# Side-chain changes in a minibinder against a DUF7691 domain-containing protein

The target was a DUF7691 domain-containing protein from Actinomycetes.

Target sequence: MSYTLAFYTAPLDELTARLEEQGDKGDTEVVAKRAVEFLRELGAPVDAVDHSSAGGEWFRDHFVDEVLGGLIGRDTAAHLVERPLAGTQWSGYPSMGWLTRDEVAAAVAALDEAGDEPLADADDPESEEMLELVNDILHMAAETGQDVVTVYS

Starting binder sequence: SLRDRLIEAIRRADFRAFRKVLYEQFRELKERVTDPEARRDYEDFEKRKDEFVWPRIEGEEPSPELKEALIEAYERVLRH

The predicted pose of the binder on its target:
């Protein structure tokens, strides 16, 4: 019915080390579940956003690629939502993304350069809400020098 | 005030307001960490914050007990 993008801060190197110790790297659902268990120990949940509209194609092709990607770069936006982790390759659902603290800082600099002007051209309240959340989370993480990890499920 | 706004956001489980007020105040909260007692209180506040946020990740509302624990931890940090 809805999809959720959950945001965490966590030391990415420690998360990676914990996941690399696991024996089963081929089952993405198992890996994602274990990663969340490790995030409870290593990191902090920040917030989540749900979307109940047209599902994954809207999220990936419109919000991530066009809206967010137009502001922070398409590769950075894609990596925030889906990026290989500890040898696991994702195939859309579930997926995990991450940005290092340096990449977070670069994304924040790009967001600051774009300003508060309409970041999508149309009346698109789901994109505006999700973009506001992403903007706030990345700024907080940058201010505290933290890596960001996401789980899309 | 920021205090009143944060407490209100916690009681309403208004995560957007909570996130925005916390971002406005987090540096001031960290500046209060000047000794080991303040550090313990700040670490407890961060733990209670995480417990309050985890239900959001799971699509649930935090319990009244979690809300009150977070408010109490927050106020302990403010006393420093």
């Amino acid at each position: 019915m809805s999809y959720t993008l959950a945001f965490y801060t966590a030391p990415l190197d420690e998360l990676t080390a914990r996941l690399e110790e696991q024996g089963d790297k081929g089952d993405t659902e198992v890996v994602a579940k274990r990663a969340v268990e490790f995030l409870r120990e290593l990191g902090a949940p920040v917030d989540a956003v749900d979307h109940s509209s047209a599902g994954g194609e809207w999220f990936r092709d419109h919000f991530v690629d066009e809206v967010l990607g137009g502001l922070i770069g398409r590769d950075t936006a894609a990596h925030l939502v889906e990026r290989p982790l500890a040898g696991t390759q994702w195939s859309g659902y579930p997926s995990m993304g991450w940005l290092t603290r340096d990449e977070v800082a670069a994304a924040v600099a790009a967001l600051d350069e774009a300003g508060d002007e309409p970041l999508a051209d149309a009346d698109d309240p789901e994109s505006e809400e999700m973009l506001e959340l992403v903007n706030d989370i990345l700024h907080m993480a940058a201010e505290t020098g933290q890596d960001v990890v996401t789980v899309y499920s | 005030s920021l205090r009143d706004r944060l407490i209100e956001a916690i009681r309403r489980a208004d995560f957007r307001a909570f996130r925005k007020v916390l971002y406005e105040q987090f540096r001031e909260l960290k500046e209060r960490v000047t000794d080991p007692e303040a550090r313990r209180d700040y670490e407890d506040f961060e733990k209670r914050k995480d417990e309050f946020v985890w239900p959001r990740i799971e699509g649930e509302e935090p319990s009244p007990e979690l809300k009150e624990a977070l408010i109490e931890a927050y106020e302990r940090v403010l006393r420093h």

All structures and effects described here were computed, and none was confirmed by experiment.

## Contacts around the target's E132, M140 and P45

The first round made R16K in the binder's second helix and D50N in its third, and the pair was predicted to strengthen binding. K16 kept the salt bridge to the target's E132, and N50 lay against the target's A44 and P45 as the aspartate had. The binder's R56 lost its packing against A48 and its salt bridge to the target's D50. These contacts did not explain the gain, although shedding a negative charge may have suited the acidic target. This design became the running best.

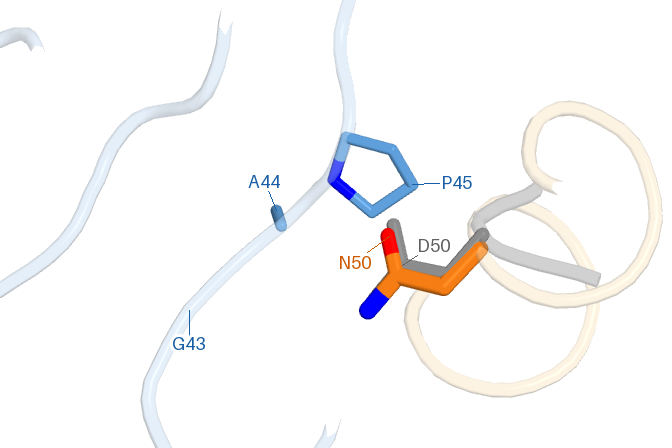
D50N beside the target's G43, A44 and P45, with the old side chain in gray, the new one in orange and target residues in blue. Throughout, dashed lines are the polar contacts of just the one model drawn; the text goes by what most predictions agree on, which may be fewer bonds.

Y23L and F26L, both in the second helix, were predicted to boost binding. L23 covered the target's H139 and M140 as the tyrosine had, while L26 retained E143 but no longer reached T144. The binder's K30 gained a hydrogen bond to the backbone of E143. Leucines may have fitted this helical surface more easily than aromatic rings. Both were carried forward.

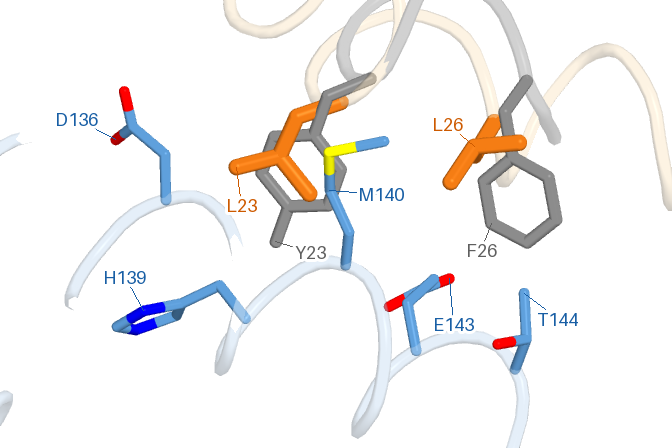
Y23L and F26L with the target's D136, H139, M140, E143 and T144.

For K16L, R19D, K49L and R56F, the predicted effect was strongly negative, and the binder could not be placed with confidence. Its K16 had paired with the target's E132, R19 with D47 and D136, and R56 with D47, whereas K49 had only grazed A44. Removing these positive charges and putting an aspartate among the target's carboxylates probably undid the charge complementarity.

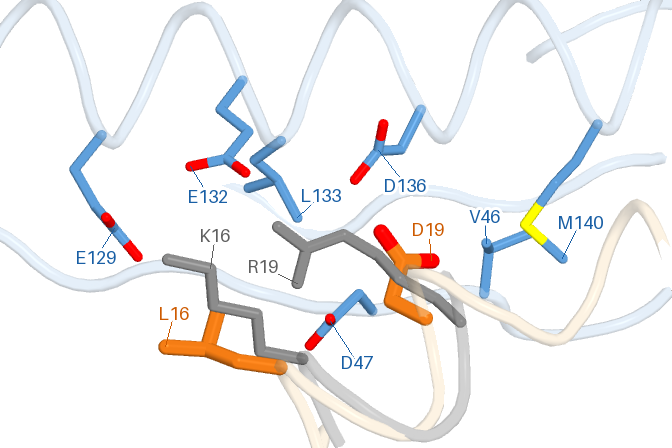
R19D and K16L laid onto the earlier pose, near the target's D47, E132, L133 and D136.

L22R with L23Y was predicted to weaken binding. The binder's L22 had rested against the target's M140, which the arginine scarcely reached. Y23 held H139 and M140 and added E143, but the binder's K30 lost its backbone hydrogen bond. The result agreed with a preference for leucine near M140, without showing which change mattered more.

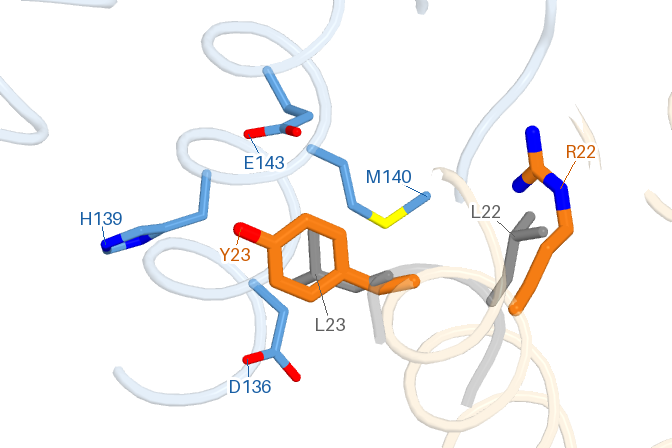
L23Y and L22R beside the target's D136, H139, M140 and E143.

## The target's strands and the patch around E143

Together, L22Q, V53R, I57F and K67E were predicted to diminish binding sharply, and no reliable complex emerged. In the running best, L22 met the target's M140, V53 lay on P45 and V46, and I57 sat against A6, P45 and D47. K67, in the fourth helix, had no consistent target contact. Polar groups at nonpolar contacts, along with a bulky ring against the strands, plausibly spoiled the fit.

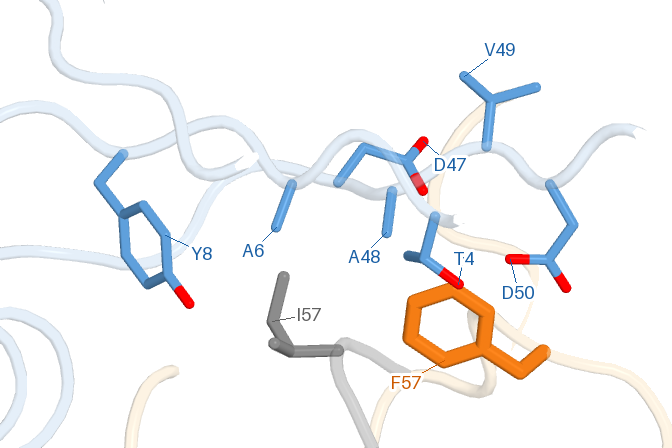
I57F laid onto the earlier pose, near the target's A6, Y8, D47 and A48.

The next round introduced L23E and R27E, with a large negative predicted effect. Where leucine had covered the target's H139 and M140, E23 brought a like charge close to E143. E27 gave up the arginine's salt bridge and packing with that same glutamate, and the binder's R19 and K20 also lost packing contacts. Repulsion from the acidic helix was the likely cause.

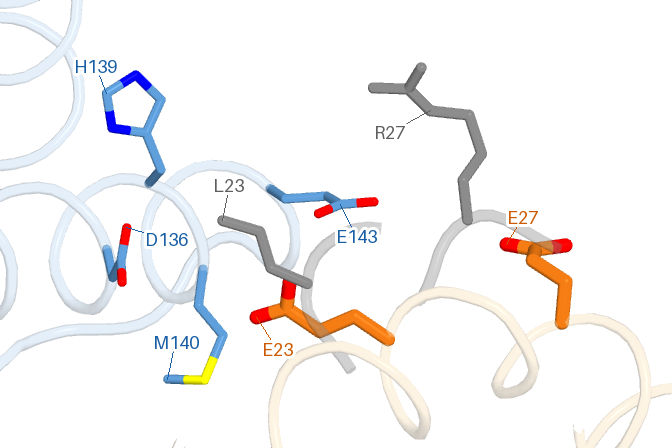
L23E and R27E facing the target's D136, H139, M140 and E143.

F15I, L23E, R27K and I57H were predicted to weaken binding greatly, leaving the binder's position uncertain. F15 had only brushed the target's D47, and lysine preserved the charge that R27 had offered to E143. The likelier liabilities were the glutamate, again replacing leucine beside M140, and the polar histidine where I57 had met A6 and P45.

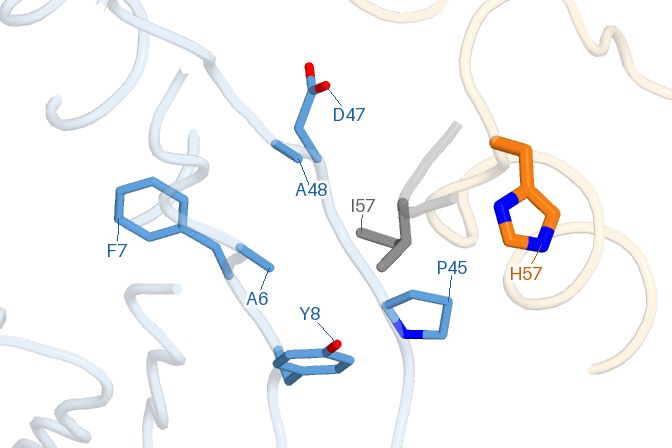
I57H laid onto the earlier pose, near the target's A6, Y8, P45 and D47.

With F15K, R19Y, V53R and W54E, the predicted effect was again strongly negative, and no trustworthy pose was found. Besides altering the marginal F15, these changes removed R19's salt bridges to the target's D47 and D136. They also put charges where V53 had covered P45 and V46 and where W54 had lain against Y8, R40 and P45. Either the lost pairing or the lost nonpolar surface might have sufficed.

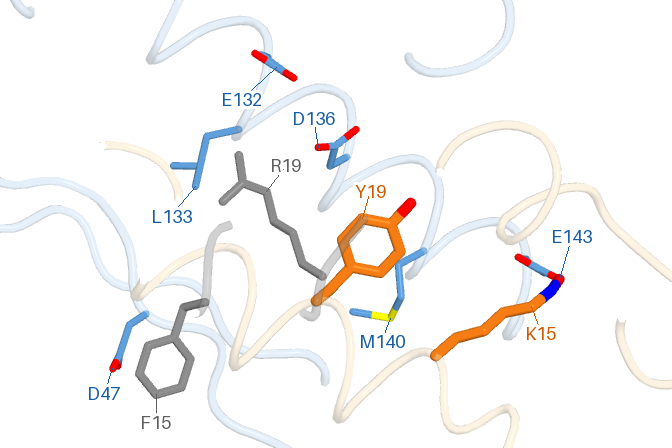
R19Y and F15K near the target's D47, E132, L133, D136 and M140.

## Nonpolar contacts and their flanking residues

L22A and V53A shortened side chains in the second and third helices and were predicted to diminish binding substantially. A22 no longer reached the target's M140, and A53 retained P45 but lost V46. The hydrogen bond from the binder's K30 also disappeared. Since neither change added charge or bulk, the result suggested that these positions needed enough nonpolar volume to meet the target.

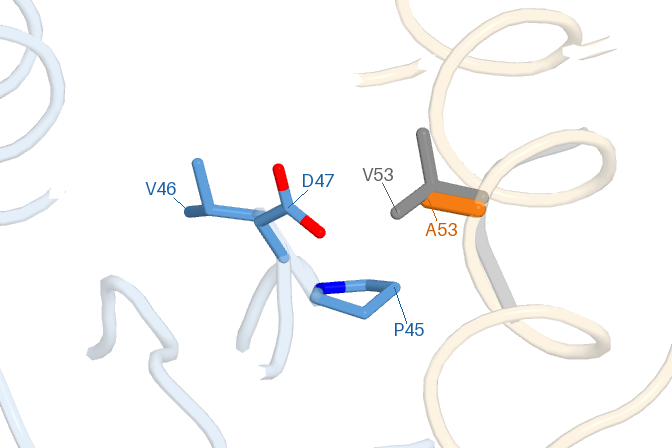
V53A against the target's P45, V46 and D47.

The combination of K30F, V53A, W54K and I57G was predicted to weaken binding severely and gave no dependable placement. K30 had bonded to the backbone of the target's E143, which a phenylalanine side chain could not do. Probably more important, the other changes stripped away the V53, W54 and I57 cluster around the target's P45, and glycine may also have loosened the helix.

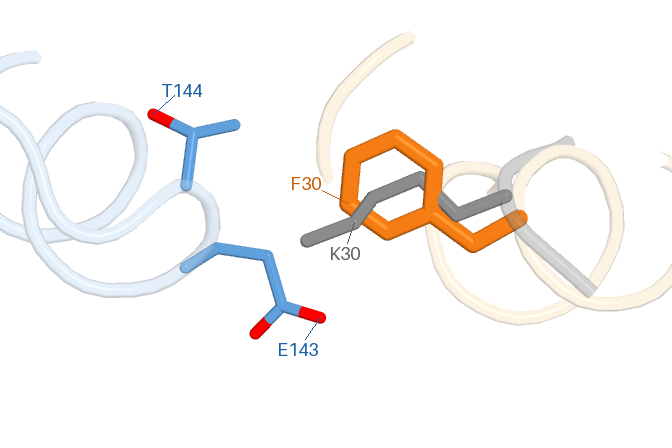
K30F laid onto the earlier pose, beside the target's E143 and T144.

R27M, K49R, N50D and R56V had a large negative predicted effect. M27 lost the salt bridge to the target's E143, and V56 lost both the bridge to D47 and the hydrogen bond to the A48 backbone. The binder's D50 kept P45 but not A44, and R49 gave up the lysine's faint contact with A44. Elsewhere, R19 shifted from the target's L133 to I137, and I57 left A6. The missing arginines offered the simplest explanation.

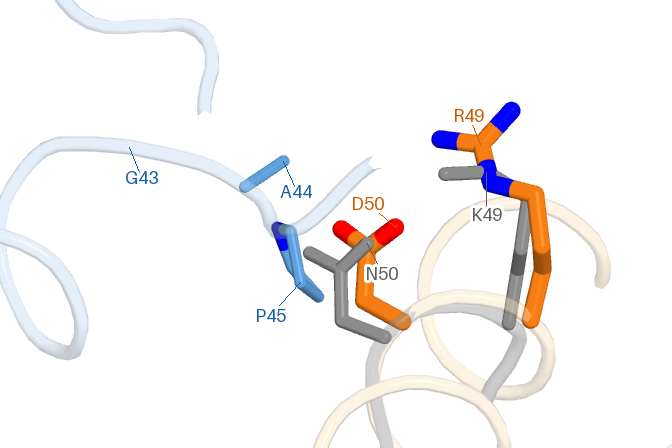
N50D and K49R beside the target's G43, A44 and P45.

L23I and R27N were predicted to diminish binding. I23 stayed on the target's M140 but traded H139 for D136. N27 still touched E143, with a hydrogen bond in place of the salt bridge. The binder's L22 lost M140, and K30 lost its backbone bond. Isoleucine's branching may have disturbed its neighbors, and a neutral amide was probably a poorer partner for glutamate.

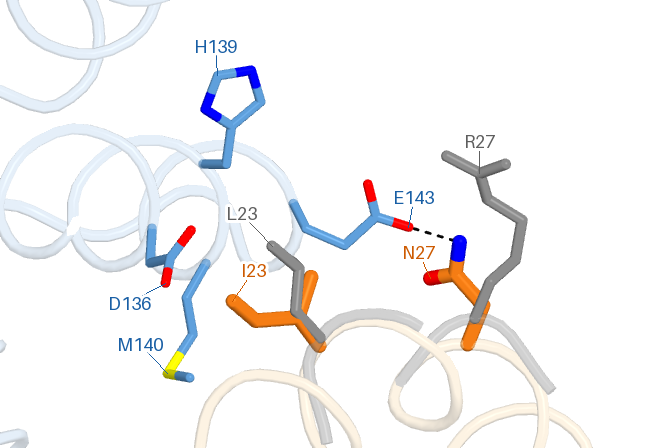
L23I and R27N with the target's D136, H139, M140 and E143.

For F15Y, K30M, E46V and R79A, the predicted effect was positive. M30 exchanged the lysine's backbone hydrogen bond for packing against the target's E143 and T144. The binder's L23 gained contact with D136, while K20 lost its packing against E132. Y15 still only skimmed D47, and binder positions 46 and 79 remained without consistent target contacts. The methionine was a plausible contributor, though its effect was not isolated. All four changes entered the running best.

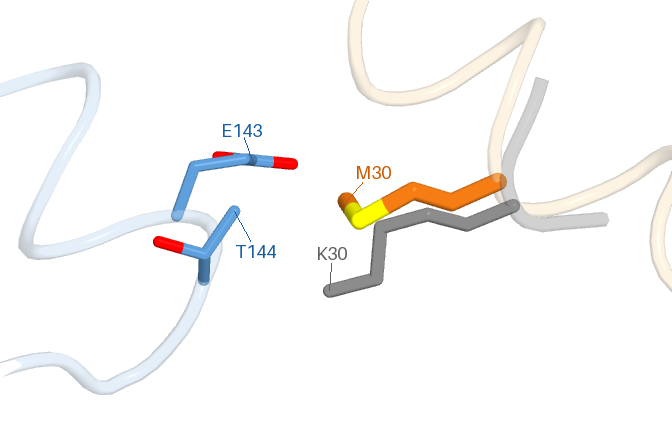
K30M beside the target's E143 and T144.

## The third helix and the target's charged residues

L23F with N50R was predicted to weaken binding markedly. R50 kept the target's A44 and P45 and added a hydrogen bond to the G43 backbone. F23 held H139 and M140 but lost D136, while the binder's L22 lost M140 and both R27 and M30 lost their packing against E143. The ring may have pushed the second helix out of its close fit, at a cost the new bond did not offset.

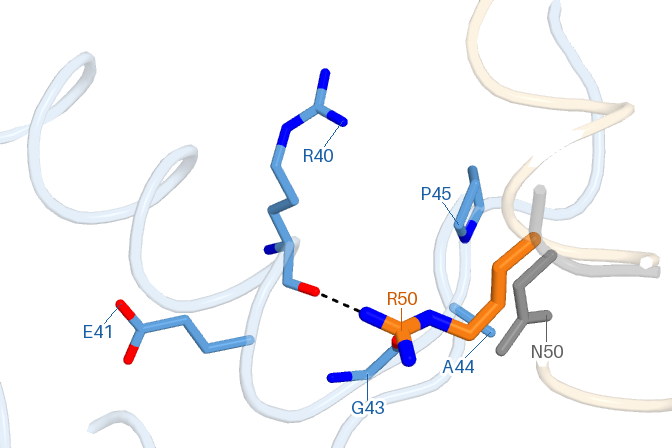
N50R near the target's R40, G43, A44 and P45.

R56Y and I57L, neighbors in the third helix, were predicted to diminish binding greatly. Y56 touched and hydrogen-bonded to the target's D47, but lacked the arginine's salt bridge and its bond to the A48 backbone. L57 kept P45 and D47 while exchanging A6 for Y8. The lost charge probably mattered, although the altered shape at position 57 could also have contributed.

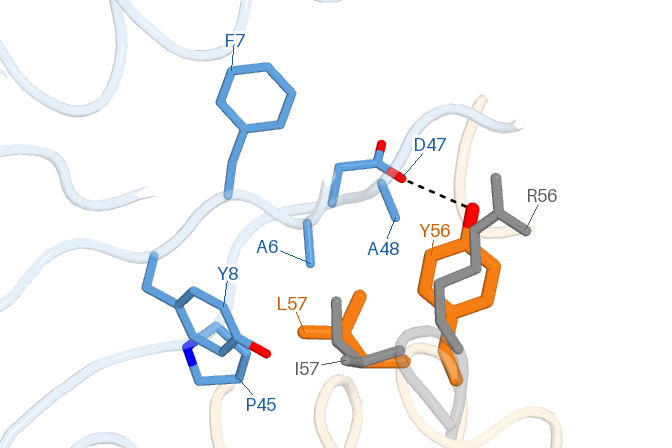
I57L and R56Y against the target's A6, Y8, P45, D47 and A48.

The predicted effect of I57K and E58L was strongly negative, and the binder adopted a different pose. K57 abandoned the target's A6, P45 and D47 and hydrogen-bonded to the backbone of the target's D50. L58 made no lasting contact, whereas the glutamate had paired with R40. This end of the helix apparently depended on a nonpolar side chain followed by an acidic one.

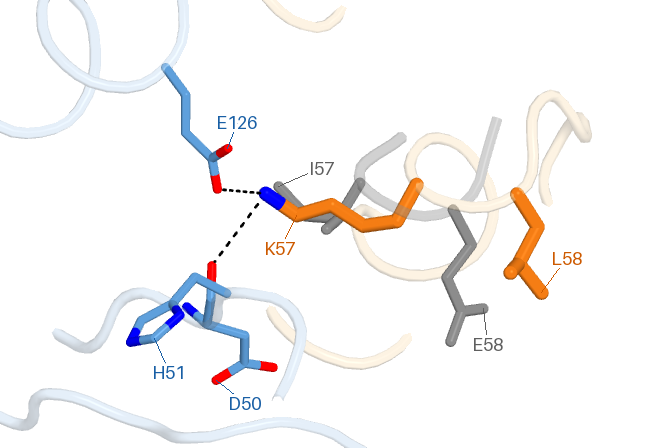
I57K and E58L, with the old binder laid onto the new pose, near the target's D50, H51 and E126.

R19Q and L23F were predicted to weaken binding sharply, and the complex could not be modelled with confidence. R19 had linked the target's D47 and D136 while lying against L133, and L23 had covered D136, H139 and M140. Because an earlier F23 variant had retained a pose, suspicion fell mainly on the neutral glutamine, which could not replace the arginine's salt bridges.

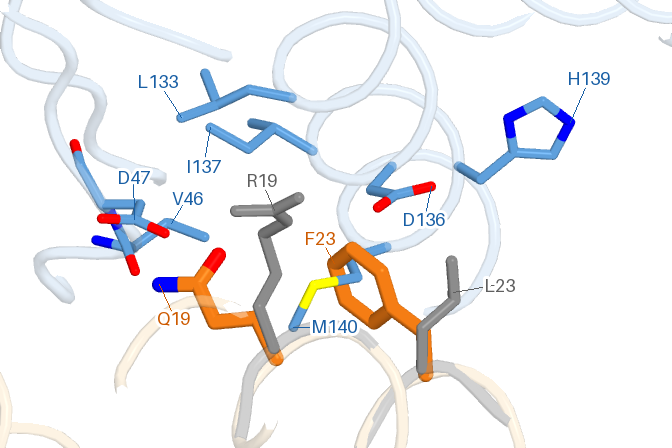
R19Q and L23F laid onto the earlier pose, near the target's D47, L133, D136, H139 and M140.

K20V, N50E, V53I and E58D were predicted to diminish binding. V20 only grazed the target's D136, forfeiting the lysine's salt bridges to it and to E132. The binder's E50 and I53 kept their predecessors' contacts around P45, and D58 still paired with R40. The binder's L22 lost M140, and R27 and M30 lost packing against E143. Removing the lysine while adding a negative charge probably suited this acidic surface poorly.

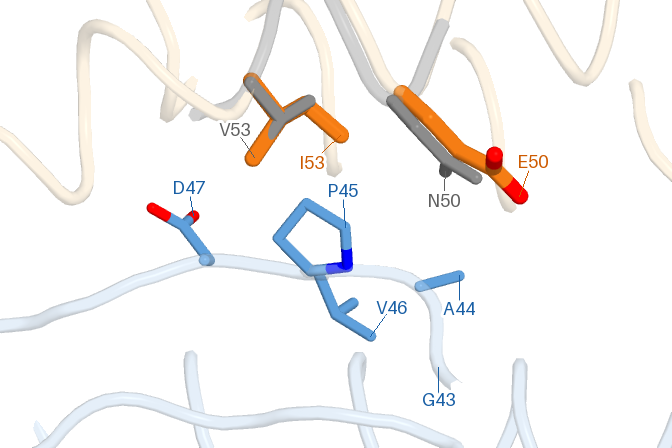
V53I and N50E beside the target's G43, A44, P45, V46 and D47.

## What the predictions favored

The best design overall carried F15Y, R16K, Y23L, F26L, K30M, E46V, D50N and R79A. It had a confidently modelled interface and was predicted to bind far more strongly than the starting design.

Final binder sequence: SLRDRLIEAIRRADYKAFRKVLLEQLRELMERVTDPEARRDYEDFVKRKNEFVWPRIEGEEPSPELKEALIEAYERVLAH

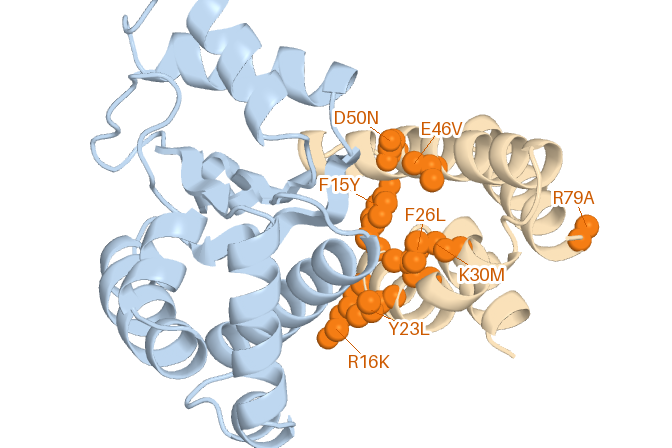
The final complex, with the target in pale blue, the binder in pale orange and side chains that differ from the start as orange spheres.

Every round combined changes, so preferences at single positions remained inferences. The predictions favored positive binder side chains opposite the target's carboxylates: K16 at E132, K20 at E132 and D136, R27 at E143, R56 at D47, and especially R19, between D47 and D136. The binder's E58 supplied the opposite charge for the target's R40.

Two nonpolar groups completed the favored interface. In the binder's second helix, the aliphatic L22, L23, L26 and M30 covered the target from H139 to T144. In its third, V53, the large aromatic W54 and I57 surrounded the target's P45, with neutral N50 alongside. The predictions argued against neutralizing or reversing the paired charges, placing an acid or an aromatic ring at binder position 23, and shrinking or charging the nonpolar side chains at positions 22, 53, 54 and 57.